# Reading a nanobody interface on a HalOD1 domain

A tyrosine on a β-strand, close to a pair of aspartates, marks the site where this nanobody is modelled on a HalOD1 output domain-containing protein from Halomicroarcula marina. Every structure and effect on binding here is computed, not measured.

Target: MATEDADAELSLPHPISGSWSPVTSPTVTLVETIAEAIGRETEAMPPLADAIDPDALDALLSRRYGENGDGLSVSFNYDGLRVTLDTDGYLYVQSRTGTDG

Starting nanobody: DVQLVESGGGVVQPGGSLRLSCVASGYTFDLYRMGWYRQAPGKEREKVAHINNEGNTLYADSAKGRFTISRDESKNTVYLQMNSLRPEDTAAYYCRARSGYDGLSYWGQGTLVTVSS

Predicted complex (target, then binder):
Amino acid sequence: MATEDADAELSLPHPISGSWSPVTSPTVTLVETIAEAIGRETEAMPPLADAIDPDALDALLSRRYGENGDGLSVSFNYDGLRVTLDTDGYLYVQSRTGTDG
Amino acid sequence: DVQLVESGGGVVQPGGSLRLSCVASGYTFDLYRMGWYRQAPGKEREKVAHINNEGNTLYADSAKGRFTISRDESKNTVYLQMNSLRPEDTAAYYCRARSGYDGLSYWGQGTLVTVSS
């Protein structure tokens, strides 16, 4: 817990996919999904607010949830991770250097 | 960069069936969602169906009960089985893939479906 390398950025061995809905906000779902995948308590996660305004993100995604048409996606860096959320209720998370080019 | 190639379009009578295919190539490792959109002449492009990495599907109301989306993970291919086709289904059908890294969409060139008696 407190003895881990606090300076190490978050990473994932494999990308993760998940779903969010307006019942549980996108930002809560995001942090809980990542925390579970890496074995941390959600309270020990880096503050999402350091990466993106969580209230604004929740409002944007939830307001446009399930809209007809092309929809919207938002991608951003969250510590060592790259996150994408979309208005169709999906999320995807990978390590920032995880591109297999 | 991702390339999407659709196939399977054609002319069919009302009540008929078609199966569309979309093959993704290039950097496909982070394509977390693939799907189908369509655009009839003079209309806005609309969602038909999509499927994610976990197999979760979503269908437009107009497609429910008649169309089935599926994927073959080993071939980076997504399919749209269209049954009980109606003249209102006449459109160009486009494959879309969305990247997990930057959220950008890649679109195919489209395949034309014509339903006429």

Numbering is sequential along each chain, not by an antibody scheme. All changes are in the binder, and each mutant is built on and compared with the template, the best design so far.

## 1. Y27D

Does Y27D weaken predicted binding?

Result: Yes, greatly. No reliable complex emerges. Y27 in CDR1 has no lasting target contact, so contacts do not explain the loss; its ring may support the loop.

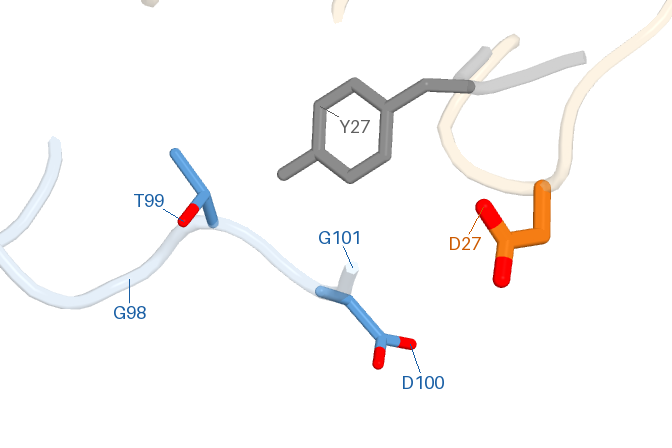
Y27D overlaid on the template's pose near target G98 to G101, with the old side chain gray, the new orange and the target blue. In every panel, a dashed line is a polar contact in that particular model; some don't hold up in repeat predictions, and the text doesn't count them.

## 2. F29K+R98N

Is F29K+R98N predicted to bind better, worse or the same?

Result: Worse, and its placement is uncertain. F29 in CDR1 has no stable contact, whereas R98 in CDR3 forms a salt bridge with target D86, hydrogen-bonds to the D70 backbone and lies against S73. Neutral asparagine cannot keep that bridge, though either change could be responsible.

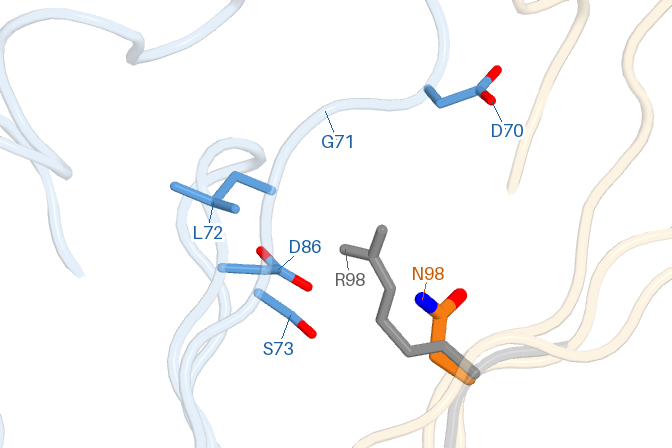
R98N with target D70, S73 and D86.

## 3. R98L+G100A

Does the model find R98L+G100A beneficial?

Result: No, it is strongly detrimental, yielding no dependable pose. Leucine removes the charge facing target D86, while alanine may crowd the spot where CDR3's G100 backbone bonds to target T84. Their effects cannot be separated.

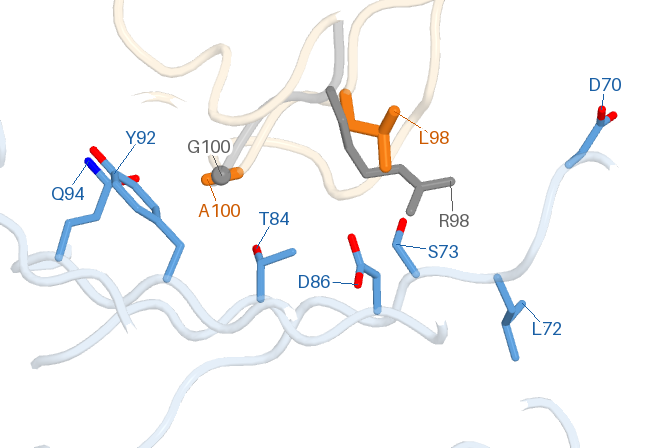
R98L+G100A with target D70, T84 and D86.

## 4. F29R+G103D

Is F29R+G103D expected to weaken binding?

Result: Yes, sharply, and docking becomes unreliable. The backbone of G103 in CDR3 bonds to target S73 and S75, where aspartate may fit poorly. Arginine at CDR1 position 29 could also contribute.

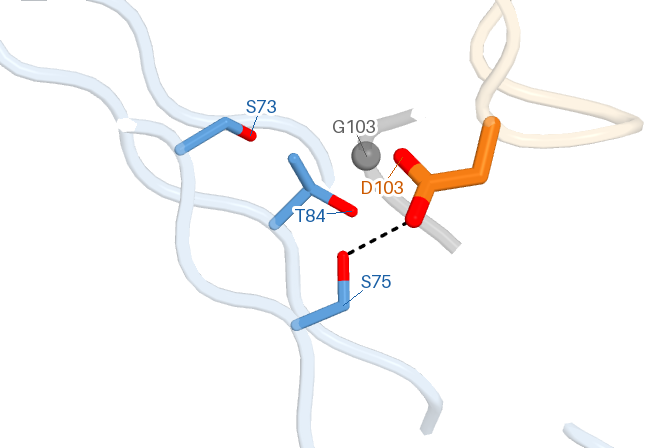
G103D with target S73, S75 and T84.

## 5. S99N

How does S99N compare in predicted binding?

Result: Better, and it becomes the template. Both serine and asparagine at this CDR3 position only graze target T84, so contacts leave the gain unexplained.

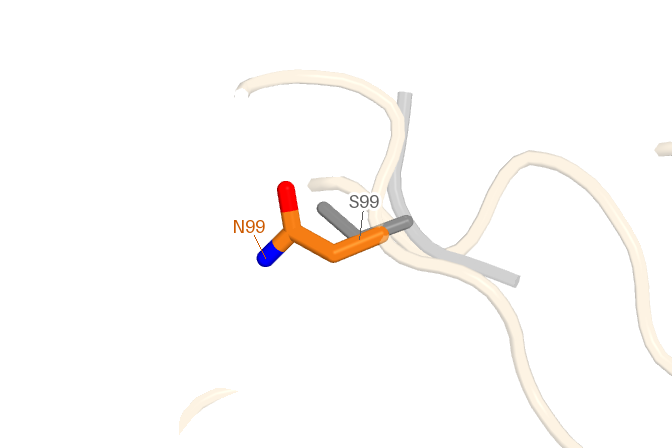
S99N, with no target residue close enough to draw.

## 6. F29S+N56T+R96N

Is F29S+N56T+R96N predicted to help engage the target?

Result: Yes, and all three changes carry forward. T56 in CDR2 keeps the backbone bond to target Y90 and adds packing there, plausibly through its methyl group. Binder position 96 in CDR3 gives up its contacts with target D70, and R98 leaves target S73. Position 29 merely brushes the target before and after. No change can be credited alone.

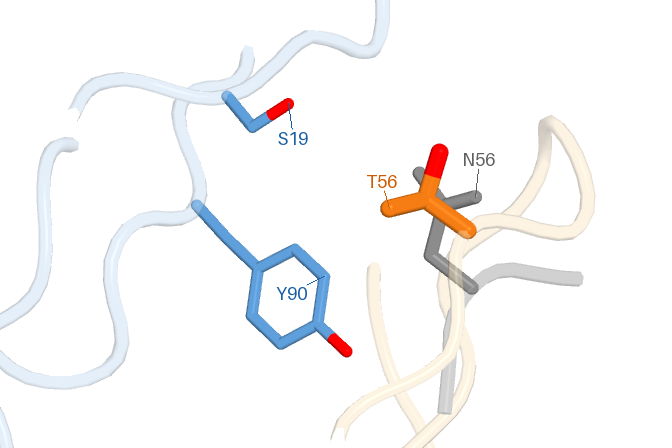
N56T with target S19 and Y90.

## 7. E54V+G103R

Does E54V+G103R weaken modelled binding?

Result: Yes, severely, with no convincing complex. E54 in CDR2 rests against target S17, and G103 bonds to target S73 and S75. Arginine's bulk may obstruct that close approach, but valine's share is unknown.

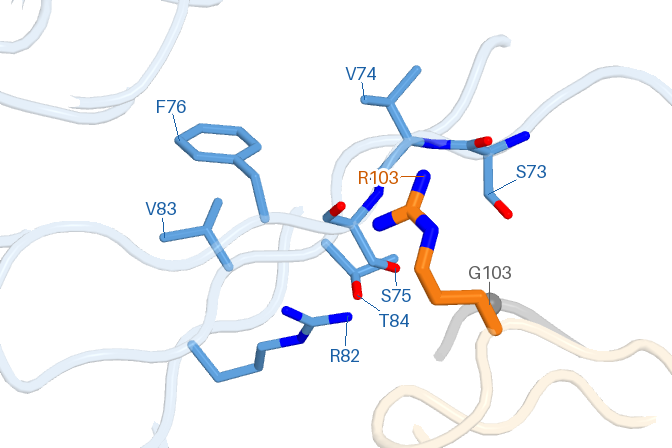
G103R overlaid on the template's pose near target S73, S75 and T84.

## 8. T57S+G103S

Should T57S+G103S bind better, worse or the same, by prediction?

Result: About the same, so the template stays. Position 57 in CDR2 skims target Y90 either way. S103 trades its backbone bond to target S73 for packing and adds hydrogen bonds to S75. A small polar side chain apparently fits, but the extra bonds bring no net gain.

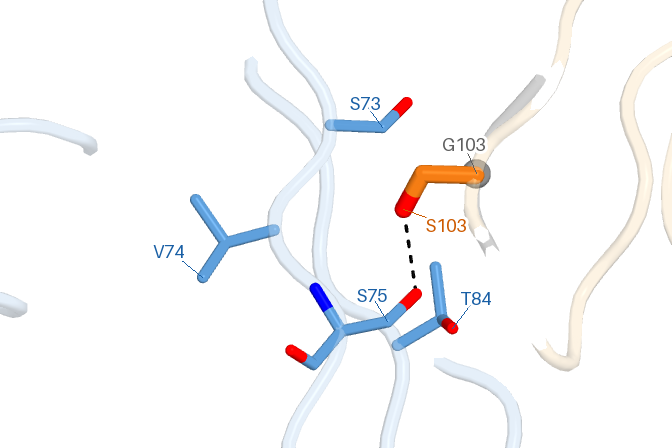
G103S with target S73 and S75.

## 9. R33A

Can R33A be regarded as beneficial in the model?

Result: No, it is inconsequential and is not kept. This CDR1 position loses salt bridges to target D86 and D88 but still touches Y90, and binder I51 and L58 gain contacts with that tyrosine. These may compensate, or the bridges may be worth little.

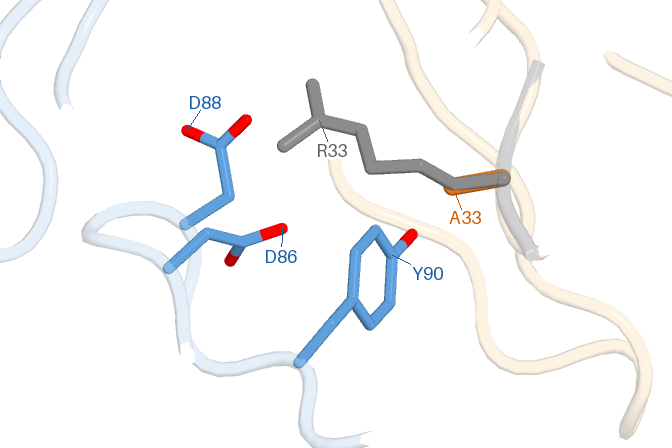
R33A with target D86, D88 and Y90.

## 10. Y32A+Y101E

Does Y32A+Y101E lower predicted affinity?

Result: Yes, drastically, and no trustworthy pose remains. Y32 in CDR1 covers target T84, D86, Y90 and Y92 and hydrogen-bonds to D86. Y101 in CDR3 lies against target R82 and bonds to it through its backbone. Losing either ring could explain the result, even though glutamate complements arginine's charge.

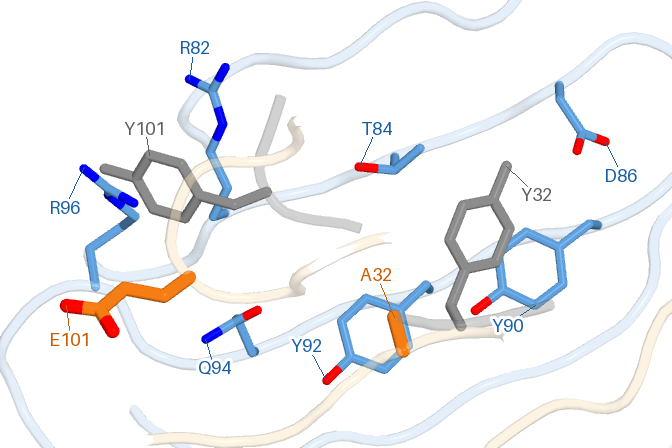
Y32A+Y101E with target R82, T84, D86, Y90 and Y92.

## 11. R33G

Is R33G better, worse or the same for computed binding?

Result: Far worse, with no settled binding mode. Alanine also lacks the salt bridges to target D86 and D88, so charge alone is an unlikely cause. Glycine probably forfeits packing against target Y90 or loosens the backbone.

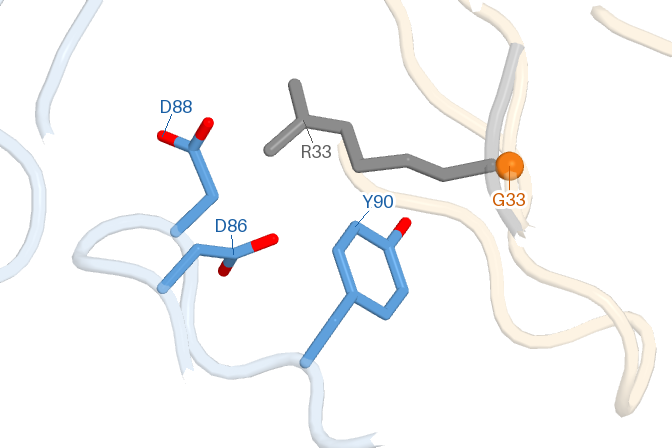
R33G overlaid on the template's pose near target D86, D88 and Y90.

## 12. N53D+N96R

Is N53D+N96R beneficial for predicted engagement?

Result: No, it is detrimental. D53 in CDR2 turns a glancing contact with target S17 into a hydrogen bond, and binder R96 regains target D70. However, binder Y32 and H50 lose contacts with target Y90, and Y37 leaves target D70. The new bonds may come at the cost of the surrounding fit.

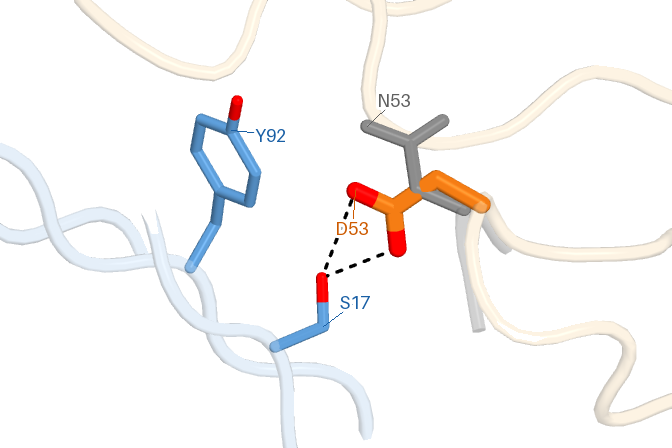
N53D with target S17 and Y92.

## 13. N99D+Y101W

Is binding predicted to weaken with N99D+Y101W?

Result: No, it strengthens, and this mutant becomes the template. W101 keeps tyrosine's contacts with target R82 and extends onto target Q94 and R96, where a broad ring suits long side chains. D99 only grazes target T84. Binder D30 also gains target Y92, while E54 leaves S17. Tryptophan is the likelier contributor, but is not tested alone.

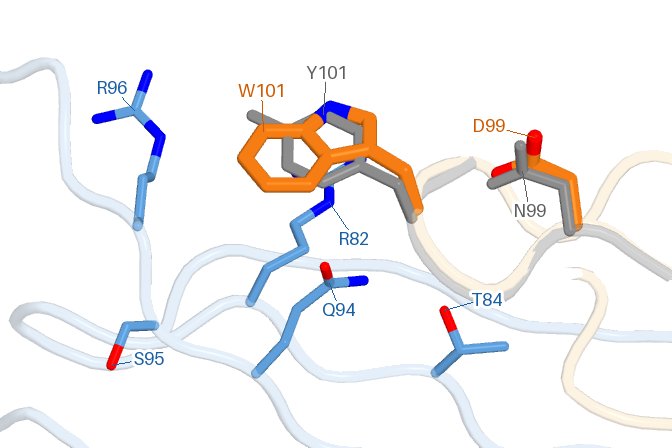
N99D+Y101W with target R82, T84, Q94 and R96.

## 14. N53D

Does N53D alone make predicted binding better, worse or the same?

Result: About the same, and it is set aside. Aspartate again hydrogen-bonds to target S17, to no net benefit. This points to N96R as the liability in mutant 12, although the template differs.

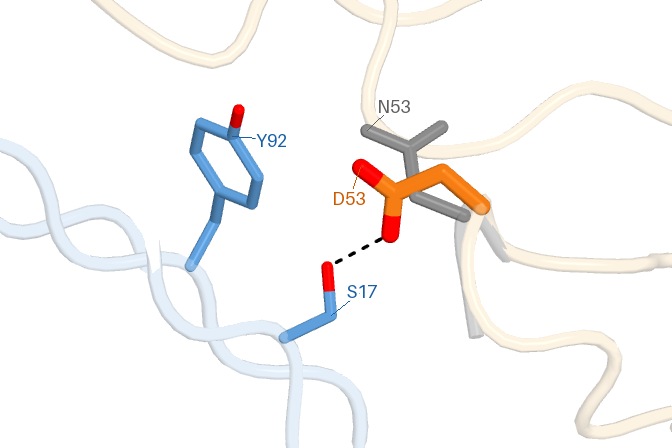
N53D with target S17 and Y92.

## 15. G100L

Is G100L expected to benefit engagement?

Result: No, it is highly detrimental, and the model cannot place the binder reliably. G100 bonds to target T84 through its backbone. Since the alanine-containing mutant also fares badly, this position may lack room for a side chain or need glycine's flexibility.

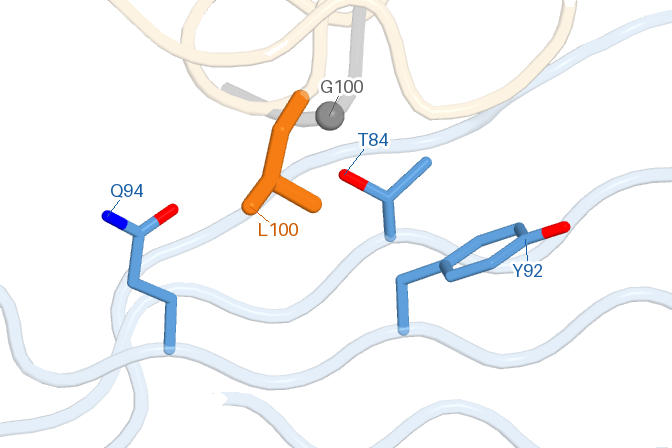
G100L with target T84, Y92 and Q94.

## 16. G103R

Does G103R alone weaken computed binding?

Result: Yes, greatly. Arginine leans on target S75, but the backbone bonds to S73 and S75 disappear. With serine apparently tolerated, bulk probably pushes the loop off the strand. This change could suffice to explain mutant 7.

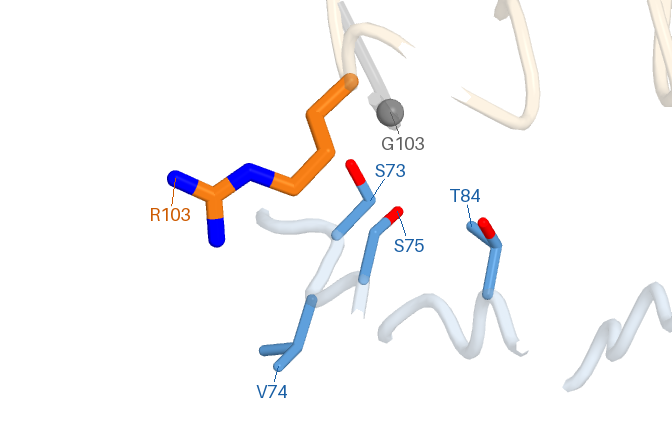
G103R with target S73, S75 and T84.

## 17. Y32D

Is Y32D modelled as better, worse or the same?

Result: Far worse, without a credible pose. Aspartate cannot replace the ring spanning target T84, Y90 and Y92, and it probably repels target D86, to which tyrosine hydrogen-bonds.

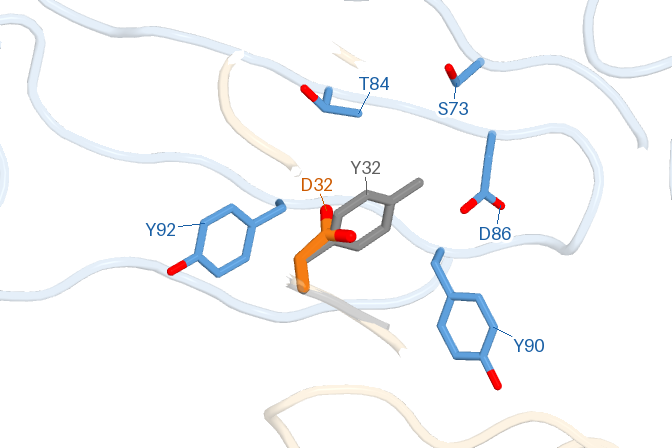
Y32D overlaid on the template's pose near target T84, D86, Y90 and Y92.

## 18. R33V+N96E

Can R33V+N96E be considered beneficial, as predicted?

Result: Yes, and both changes are kept. V33 gives up the salt bridges to target D86 and D88 but retains packing against Y90, which suits a compact hydrophobic group. E96, like asparagine, makes no lasting contact. Framework R45 gains a salt bridge to target D70, while R98 loses its bond to that residue's backbone. Neither change is isolated.

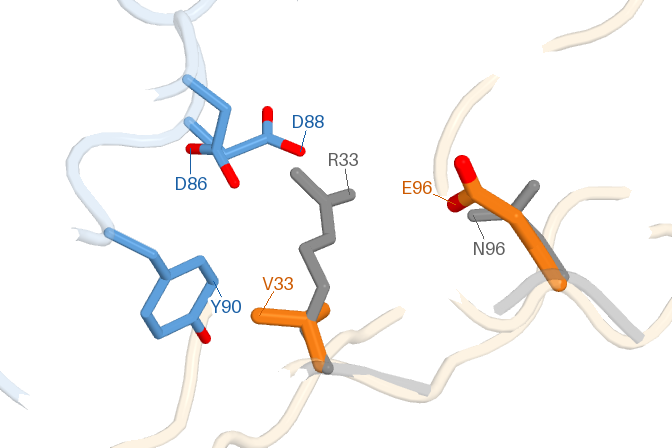
R33V+N96E with target D86, D88 and Y90.

## What this target wants

Mutant 18 is the best design overall, with a confidently modelled interface and far better predicted binding than the start. It carries F29S+R33V+N56T+R96E+S99D+Y101W.

Final nanobody: DVQLVESGGGVVQPGGSLRLSCVASGYTSDLYVMGWYRQAPGKEREKVAHINNEGTTLYADSAKGRFTISRDESKNTVYLQMNSLRPEDTAAYYCEARDGWDGLSYWGQGTLVTVSS

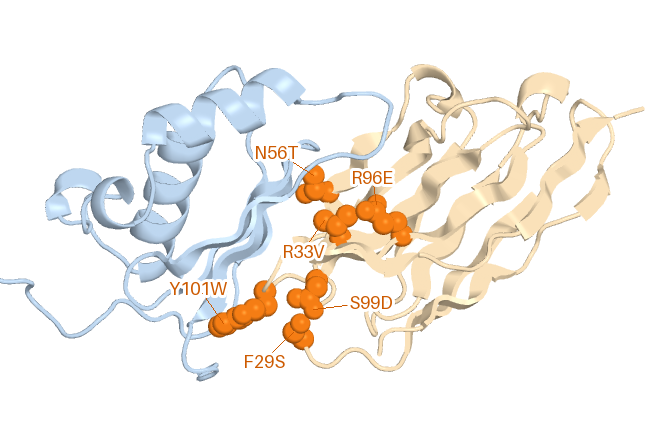
The final complex, with the target pale blue, the binder pale orange and side chains that differ from the start as orange spheres.

The predictions favor close packing around target Y90, supplied by binder V33, H50, N52 and T56. Position 33 needs a side chain, but a small nonpolar one serves. They also favor tyrosine at binder 32, covering target T84 and Y92 and bonding to D86, and a large aromatic at binder 101 against target R82, Q94 and R96.

CDR3 does best with its backbone close to target S75 and T84, with glycine at 100 and glycine or perhaps serine at 103. Positive charge meets the target's aspartates through binder R98 (D86 and D88), K47 (D88) and R45 (D70), though none is tested alone.

The predictions argue against bulk at binder 100 or 103, glycine at 33, aspartate at 27 or 32 and, less certainly, arginine at 96 or replacing R98. An added hydrogen bond alone does not ensure stronger predicted binding.